# Mutating a minibinder against nitrite reductase

The target is nitrite reductase from Bdellovibrionales, possibly a single domain of it.

Target sequence: MKIKVELEGRDLIEVDCEGEDLQKPGAIKKVSILGCSEFMGMMQQMRRHFGNDLSKWPVPDGHDHSSLLLKEMILKLRGEWNFPYDEEELCHCRSVPAHTVDQAIVAGAHSPEVVTRQTSASSNCGTCRPNVQKIIDYRLGRKTA

Starting binder sequence: NYLMVDISKKGGKLIVIISGNDPNLYEQVIVDYKNPKLFVALSLKLFKKWAPESSKEEQEKFVRFVKRHLRAQFGINV

Co-folded model of the target and the binder:
């Protein structure tokens, strides 16, 4: 199976795995990493771990796009990715996909106000704002009180 | 098997660096930013060298990635 992690137009990770599903991805067969120099700097540090037991890979806790993408890759490879929204469309009033909101968050939109400015999500009725906040909290490693 | 592709723009130049399993072994292509079609063509040639088992579909995906990256990050249309 193939795991894809991306910030569209900037960075891409593709991992070919032996497993059949995201709950048990199996052994890594191939890793392709493409992107900007900032992203590559972090990926070079991770290379020393790629041959090791996946449980020993350090999980980054930074909020920059490279840290967020690398964290997503590691959690997906471990079968631990549990994204807090499962529908394709997040904002029904503006027809904004969940993917569009998430990409904005990865790129730096770390508040509902900035997400709205960049994507138009929740700009009309505001009913999707709690779900926008859930995605922000998940990506940034925040626990809700 | 590992493949790393670093795309940047510095001093009016477009730069692609490709490396494989050994991070100390790499090759680069440098082209003036005013020649983006040449940059894409030479990047593909370098990709084929470093990924000789790549399919035509994988090569086309690589070209699309490079074009999208140039547009999104540098405002350069190819």
């Amino acid at each position: 199976m193939k795991i894809k992690v991306e910030l569209e137009g900037r960075d891409l990770i593709e991992v070919d795995c032996e497993g059949e599903d995201l709950q048990k991805p199996g052994a890594i067969k191939k890793v392709s990493i493409l992107g900007c120099s900032e992203f590559m700097g972090m990926m070079q540090q991770m290379r020393r771990h790629f041959g090791n037991d996946l449980s020993k890979w350090p999980v980054p806790d930074g909020h920059d796009h490279s840290s967020l993408l690398l964290k997503e890759m590691i959690l997906k490879l471990r079968g631990e990715w549990n994204f807090p929204y499962d529908e394709e469309e997040l904002c029904h009033c503006r027809s904004v996909p969940a993917h569009t909101v998430d990409q904005a968050i990865v790129a730096g939109a770390h508040s509902p106000e900035v997400v709205t400015r960049q994507t138009s999500a929740s700009s009309n009725c505001g009913t999707c704002r709690p779900n926008v906040q859930k995605i922000i909290d998940y990506r940034l490693g925040r626990k809700t009180a | 098997n590992y493949l790393m592709v670093d795309i940047s723009k510095k001093g009016g130049k477009l730069i692609v660096i490709i490396s494989g399993n050994d991070p100390n072994l790499y090759e680069q292509v440098i082209v003036d930013y005013k020649n983006p079609k040449l940059f894409v063509a030479l990047s593909l040639k370098l990709f084929k060298k470093w990924a000789p088992e790549s399919s035509k579909e994988e090569q086309e995906k690589f070209v699309r990635f490079v074009k999208r990256h140039l547009r999104a990050q540098f405002g350069i249309n190819v």

All structures and binding effects described here come from computation, not measurement.

## 1. L3A

Against the parent sequence, here the starting binder, L3A is predicted to give a far poorer binder. Leu3, in the binder's first strand, makes backbone hydrogen bonds with target Val31 and Ile33. With alanine, no reliable bound arrangement emerges. Alanine has the same backbone groups, so the larger side chain may help hold the strand in position.

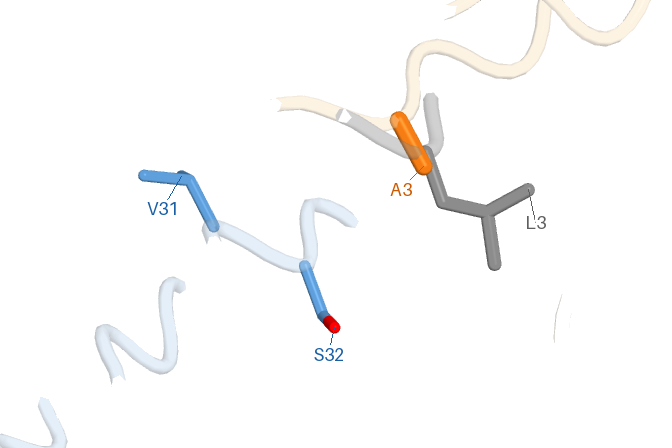
L3A near target Val31 and Ser32, with the old side chain in gray, the new one in orange and target residues in blue. Throughout, dashed lines are the polar contacts of just the one model drawn; a bond that most other predictions lack is treated as absent in the text.

## 2. H69D

The predicted effect of H69D on binding, judged against the parent sequence, is a large reduction. His69, in the binder's second helix, hydrogen-bonds to the backbone of target Arg10 and rests against Arg10, Gly35 and Cys36. The aspartate design cannot be placed with confidence, perhaps because a short, charged side chain is costly to bury here.

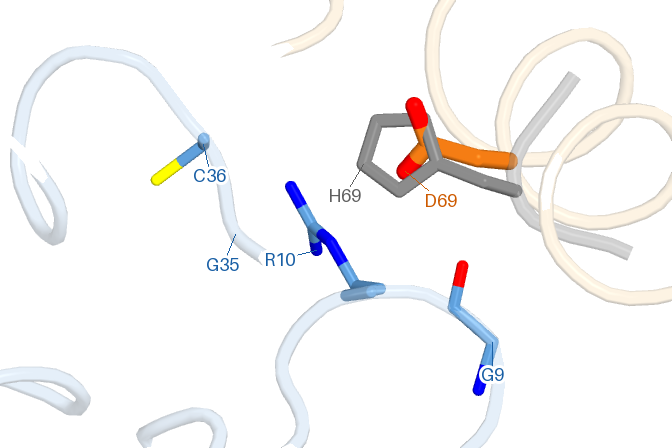
H69D with target Gly9, Arg10, Gly35 and Cys36.

## 3. D6H

For the D6H design, predicted binding improves over the parent sequence. In the binder's first strand, both Asp6 and its replacement hydrogen-bond to target Ser37 and lie against Ser37 and Met40. These contacts do not explain the gain, though a largely neutral ring may suit the methionine better than a carboxylate does. D6H is carried forward.

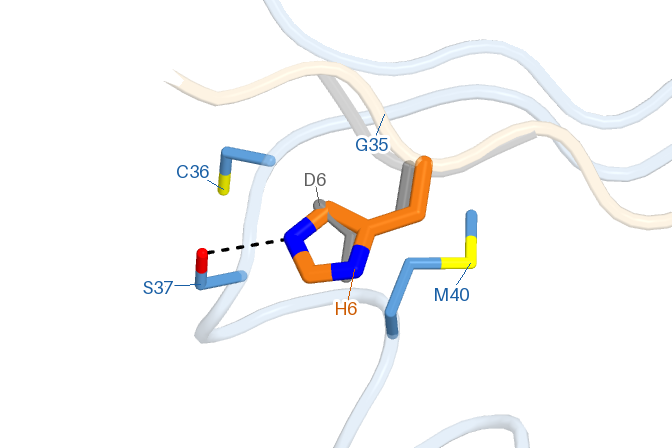
D6H with target Gly35, Cys36, Ser37 and Met40.

## 4. I7T

Compared with the parent sequence, which now carries D6H, I7T is computed to be far worse. Binder Ile7 pairs its backbone with target Gly35, whereas the threonine design finds no dependable placement. Threonine keeps the branched shape, so the first strand probably needs isoleucine's size or hydrophobicity.

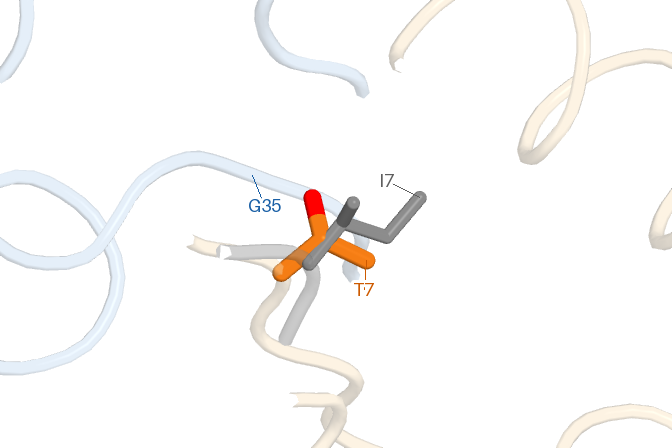
I7T beside target Gly35.

## 5. L3E

Once L3E is introduced, the binder is expected to bind far more weakly than the parent sequence. The backbone pairing of binder Leu3 with target Val31 and Ile33 gives way to an uncertain complex. Glutamate is longer than alanine yet also fares badly, suggesting a need for nonpolar bulk.

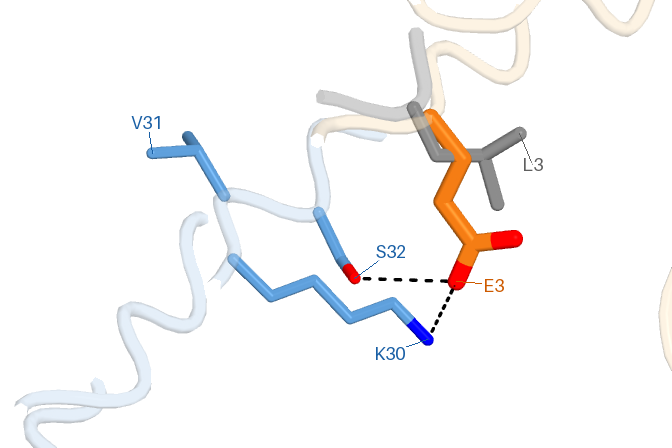
L3E with target Lys30, Val31 and Ser32.

## 6. I7N

Against the parent sequence, I7N is predicted to leave a much poorer binder. Binder Ile7 bonds to the backbone of target Gly35, but asparagine yields no convincing bound structure. Like threonine, this polar residue may support the strand too little.

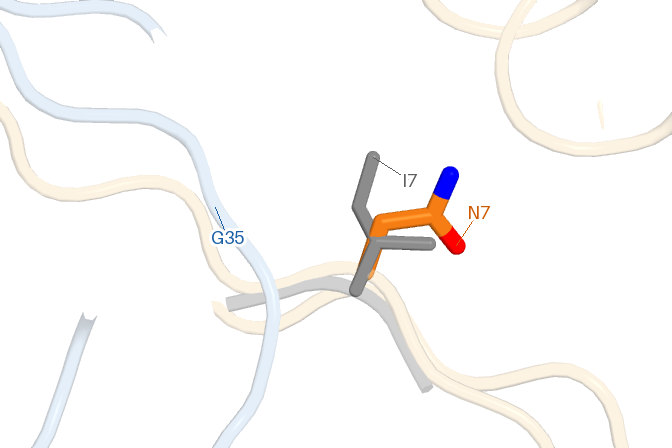
I7N beside target Gly35.

## 7. M4Q

The modelled effect of M4Q on binding, relative to the parent sequence, is a reduction. From the first strand, binder Met4 reaches target Ile33, Met40, Met43, Gln44 and Arg47. Glutamine retains Ile33 and Arg47 and hydrogen-bonds to the latter, while binder Tyr2 gains contact with target Leu54. These additions apparently cannot repay the lost packing against the target's methionines and Gln44.

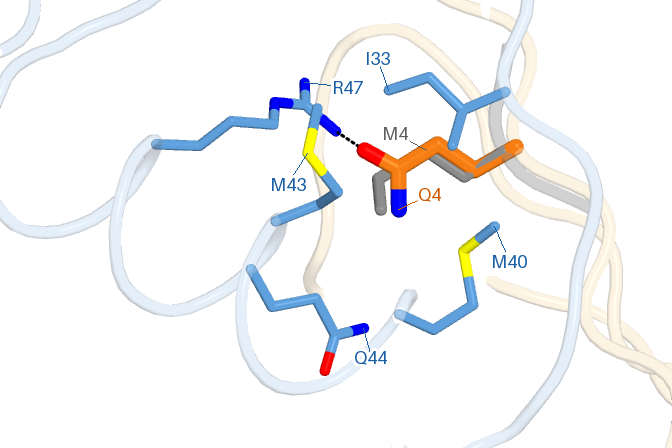
M4Q with target Ile33, Met40, Met43, Gln44 and Arg47.

## 8. Y2W

For the Y2W design, binding is predicted to improve on the parent sequence. Tyr2, in the binder's first strand, lies against target Val31 and Phe50. Tryptophan gives up Phe50, keeps Val31 and adds Ile33, Arg47, Asn52, Leu54 and Trp57. Binder Asn1 also gains a backbone hydrogen bond with target Lys29. The larger ring plausibly fills this partly hydrophobic surface more completely. Y2W is carried forward.

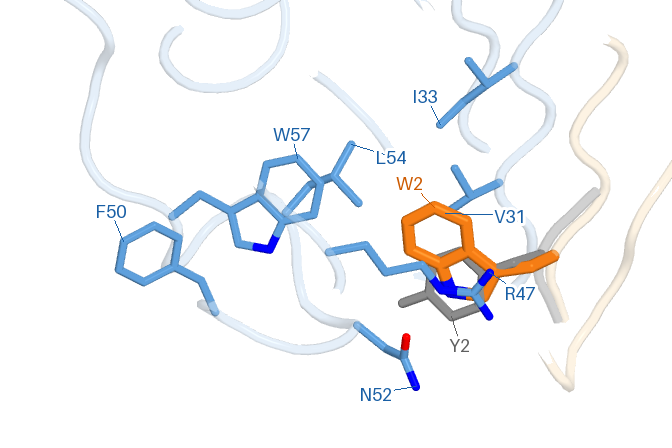
Y2W with target Val31, Ile33, Arg47, Phe50, Asn52, Leu54 and Trp57.

## 9. P23E

Compared with the parent sequence, now Y2W+D6H, P23E is computed to be about equivalent. Pro23, in a binder loop, leans on target Arg47; glutamate instead forms a salt bridge with target Arg48. Binder Trp2 gains a hydrogen bond to target Asn52, and binder Glu58 a salt bridge with target Lys2. Competition from water may make such polar contacts worth little. The mutation is not kept.

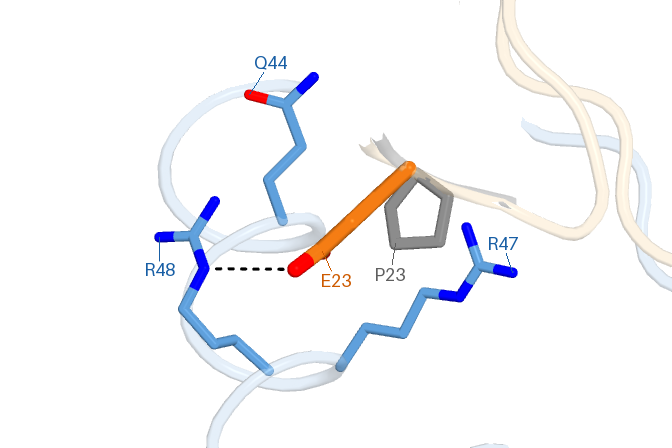
P23E with target Gln44, Arg47 and Arg48.

## 10. I7H

Once I7H is introduced, modelled binding becomes far weaker than for the parent sequence. The backbone bond to target Gly35 disappears, and histidine only grazes Gly35 and Cys36. Binder Trp2 loses target Asn52, Leu54 and Trp57, while binder Trp2, Met4 and His6 pick up target Phe50, Arg47 and Cys36, respectively. Such distant changes suggest that replacing Ile7 disturbs the whole strand.

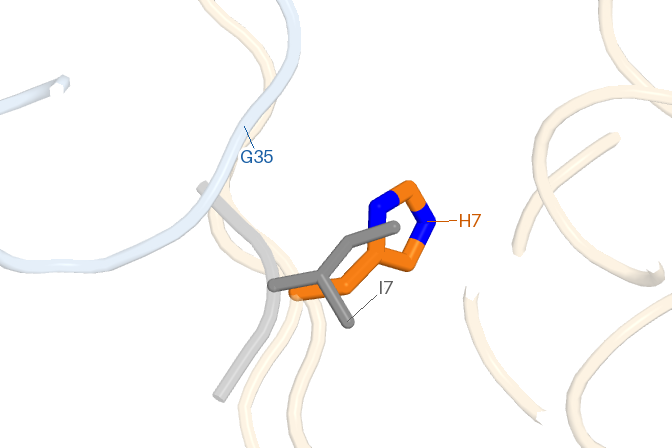
I7H beside target Gly35.

## 11. Q73D

Against the parent sequence, Q73D is predicted to give a far poorer binder. Gln73, in the binder's second helix, hydrogen-bonds to the backbone of target Gly9 and sits against Arg10. Aspartate makes only faint contact with these residues and target Cys36, probably because it is shorter and its side chain cannot donate a hydrogen bond.

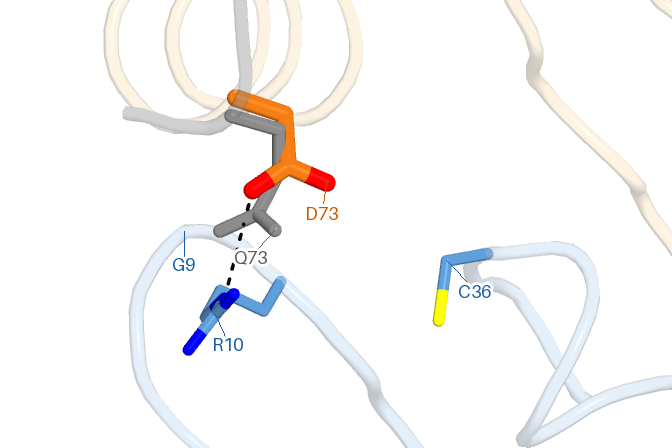
Q73D with target Gly9, Arg10 and Cys36.

## 12. H69M

The computed effect of H69M on binding, judged against the parent sequence, is roughly neutral. Methionine loses histidine's hydrogen bond and packing with target Arg10, but keeps Gly35 and Cys36 and adds Gly9. Binder Glu58 gains a salt bridge with target Lys2. Together with H69D, this suggests that filling the space without a negative charge matters more than the hydrogen bond. The binder keeps His69.

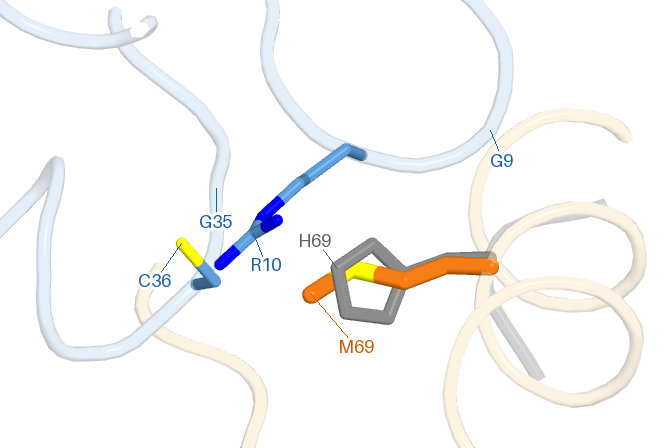
H69M with target Gly9, Arg10, Gly35 and Cys36.

## 13. R68Q

For the R68Q design, predicted binding stays about level with the parent sequence. Arg68, in the binder's second helix, rests on target Gly9, which glutamine scarcely reaches. The salt bridge between binder Glu58 and target Lys2 appears again. The arginine contact seems dispensable, but the mutation is not adopted.

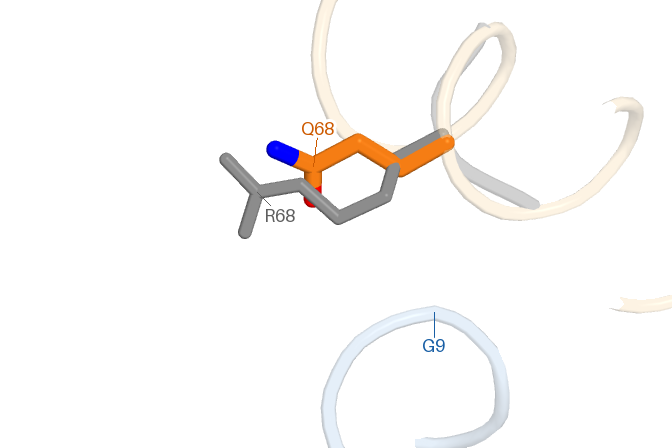
R68Q beside target Gly9.

## 14. M4Q

Compared with the Y2W+D6H parent sequence, M4Q is computed to be far worse. Binder Met4 loses its packing with target Ile33, Met40, Met43 and Gln44, and glutamine offers only a hydrogen bond to target Arg47. The penalty exceeds that in design 7, possibly because glutamine no longer holds on to Ile33.

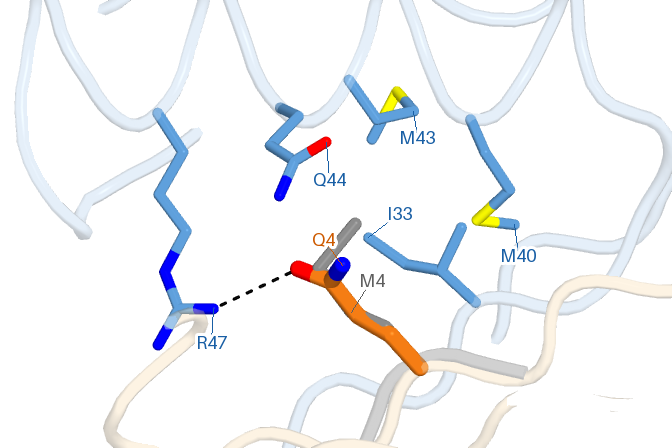
M4Q with target Ile33, Met40, Met43, Gln44 and Arg47.

## 15. H6E

Once H6E is introduced, the binder is expected to bind more weakly than the parent sequence. Glutamate preserves the hydrogen bond to target Ser37 and the packing with Ser37 and Met40, so the contacts offer no explanation. Both acidic residues trail histidine here, suggesting that negative charge is unfavorable.

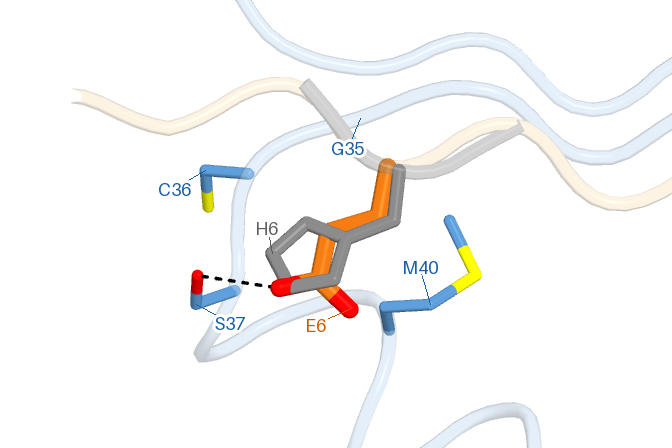
H6E with target Gly35, Cys36, Ser37 and Met40.

## 16. N1Q

Against the parent sequence, N1Q is predicted to leave binding essentially unchanged. Either residue begins the binder's first strand by pairing with target Lys29 and Val31 through the backbone, which may explain the tolerance. New links from binder Trp2 to target Asn52 and from binder Glu58 to target Lys2 bring no evident benefit. The binder keeps Asn1.

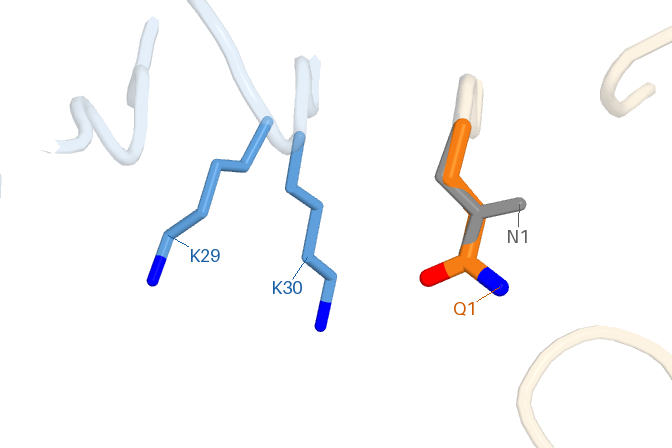
N1Q with target Lys29 and Lys30.

## The resulting design and what the target favors

The best design overall is Y2W+D6H, predicted to bind far better than the starting sequence.

Final binder sequence: NWLMVHISKKGGKLIVIISGNDPNLYEQVIVDYKNPKLFVALSLKLFKKWAPESSKEEQEKFVRFVKRHLRAQFGINV

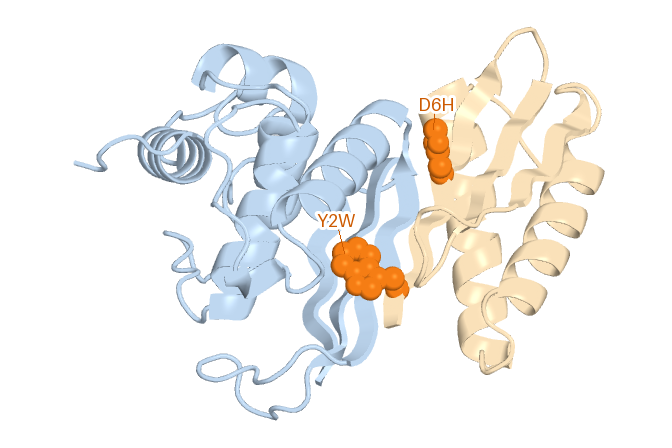
The final complex, with the target in pale blue, the binder in pale orange and the Y2W+D6H side chains as orange spheres.

The predictions favor a binder whose first strand pairs its backbone with the target from Lys29 to Gly35. Along that binder strand, they prefer a large aromatic ring at position 2, hydrophobic methionine over glutamine at 4, and histidine over an acidic residue at 6. Leu3 and Ile7 appear to need nonpolar bulk even though they meet the target through their backbones.

On the binder's second helix, the predictions favor histidine or methionine at position 69 and a hydrogen-bond donor such as glutamine at 73. Binder Phe62 and Phe65 cover target Leu34, although their importance is untested. Binder positions 1, 23 and 68 tolerate the mutations tried. The changes to avoid, by these predictions, are small or polar residues at 3 and 7, glutamine at 4, and acidic side chains at 6, 69 and 73.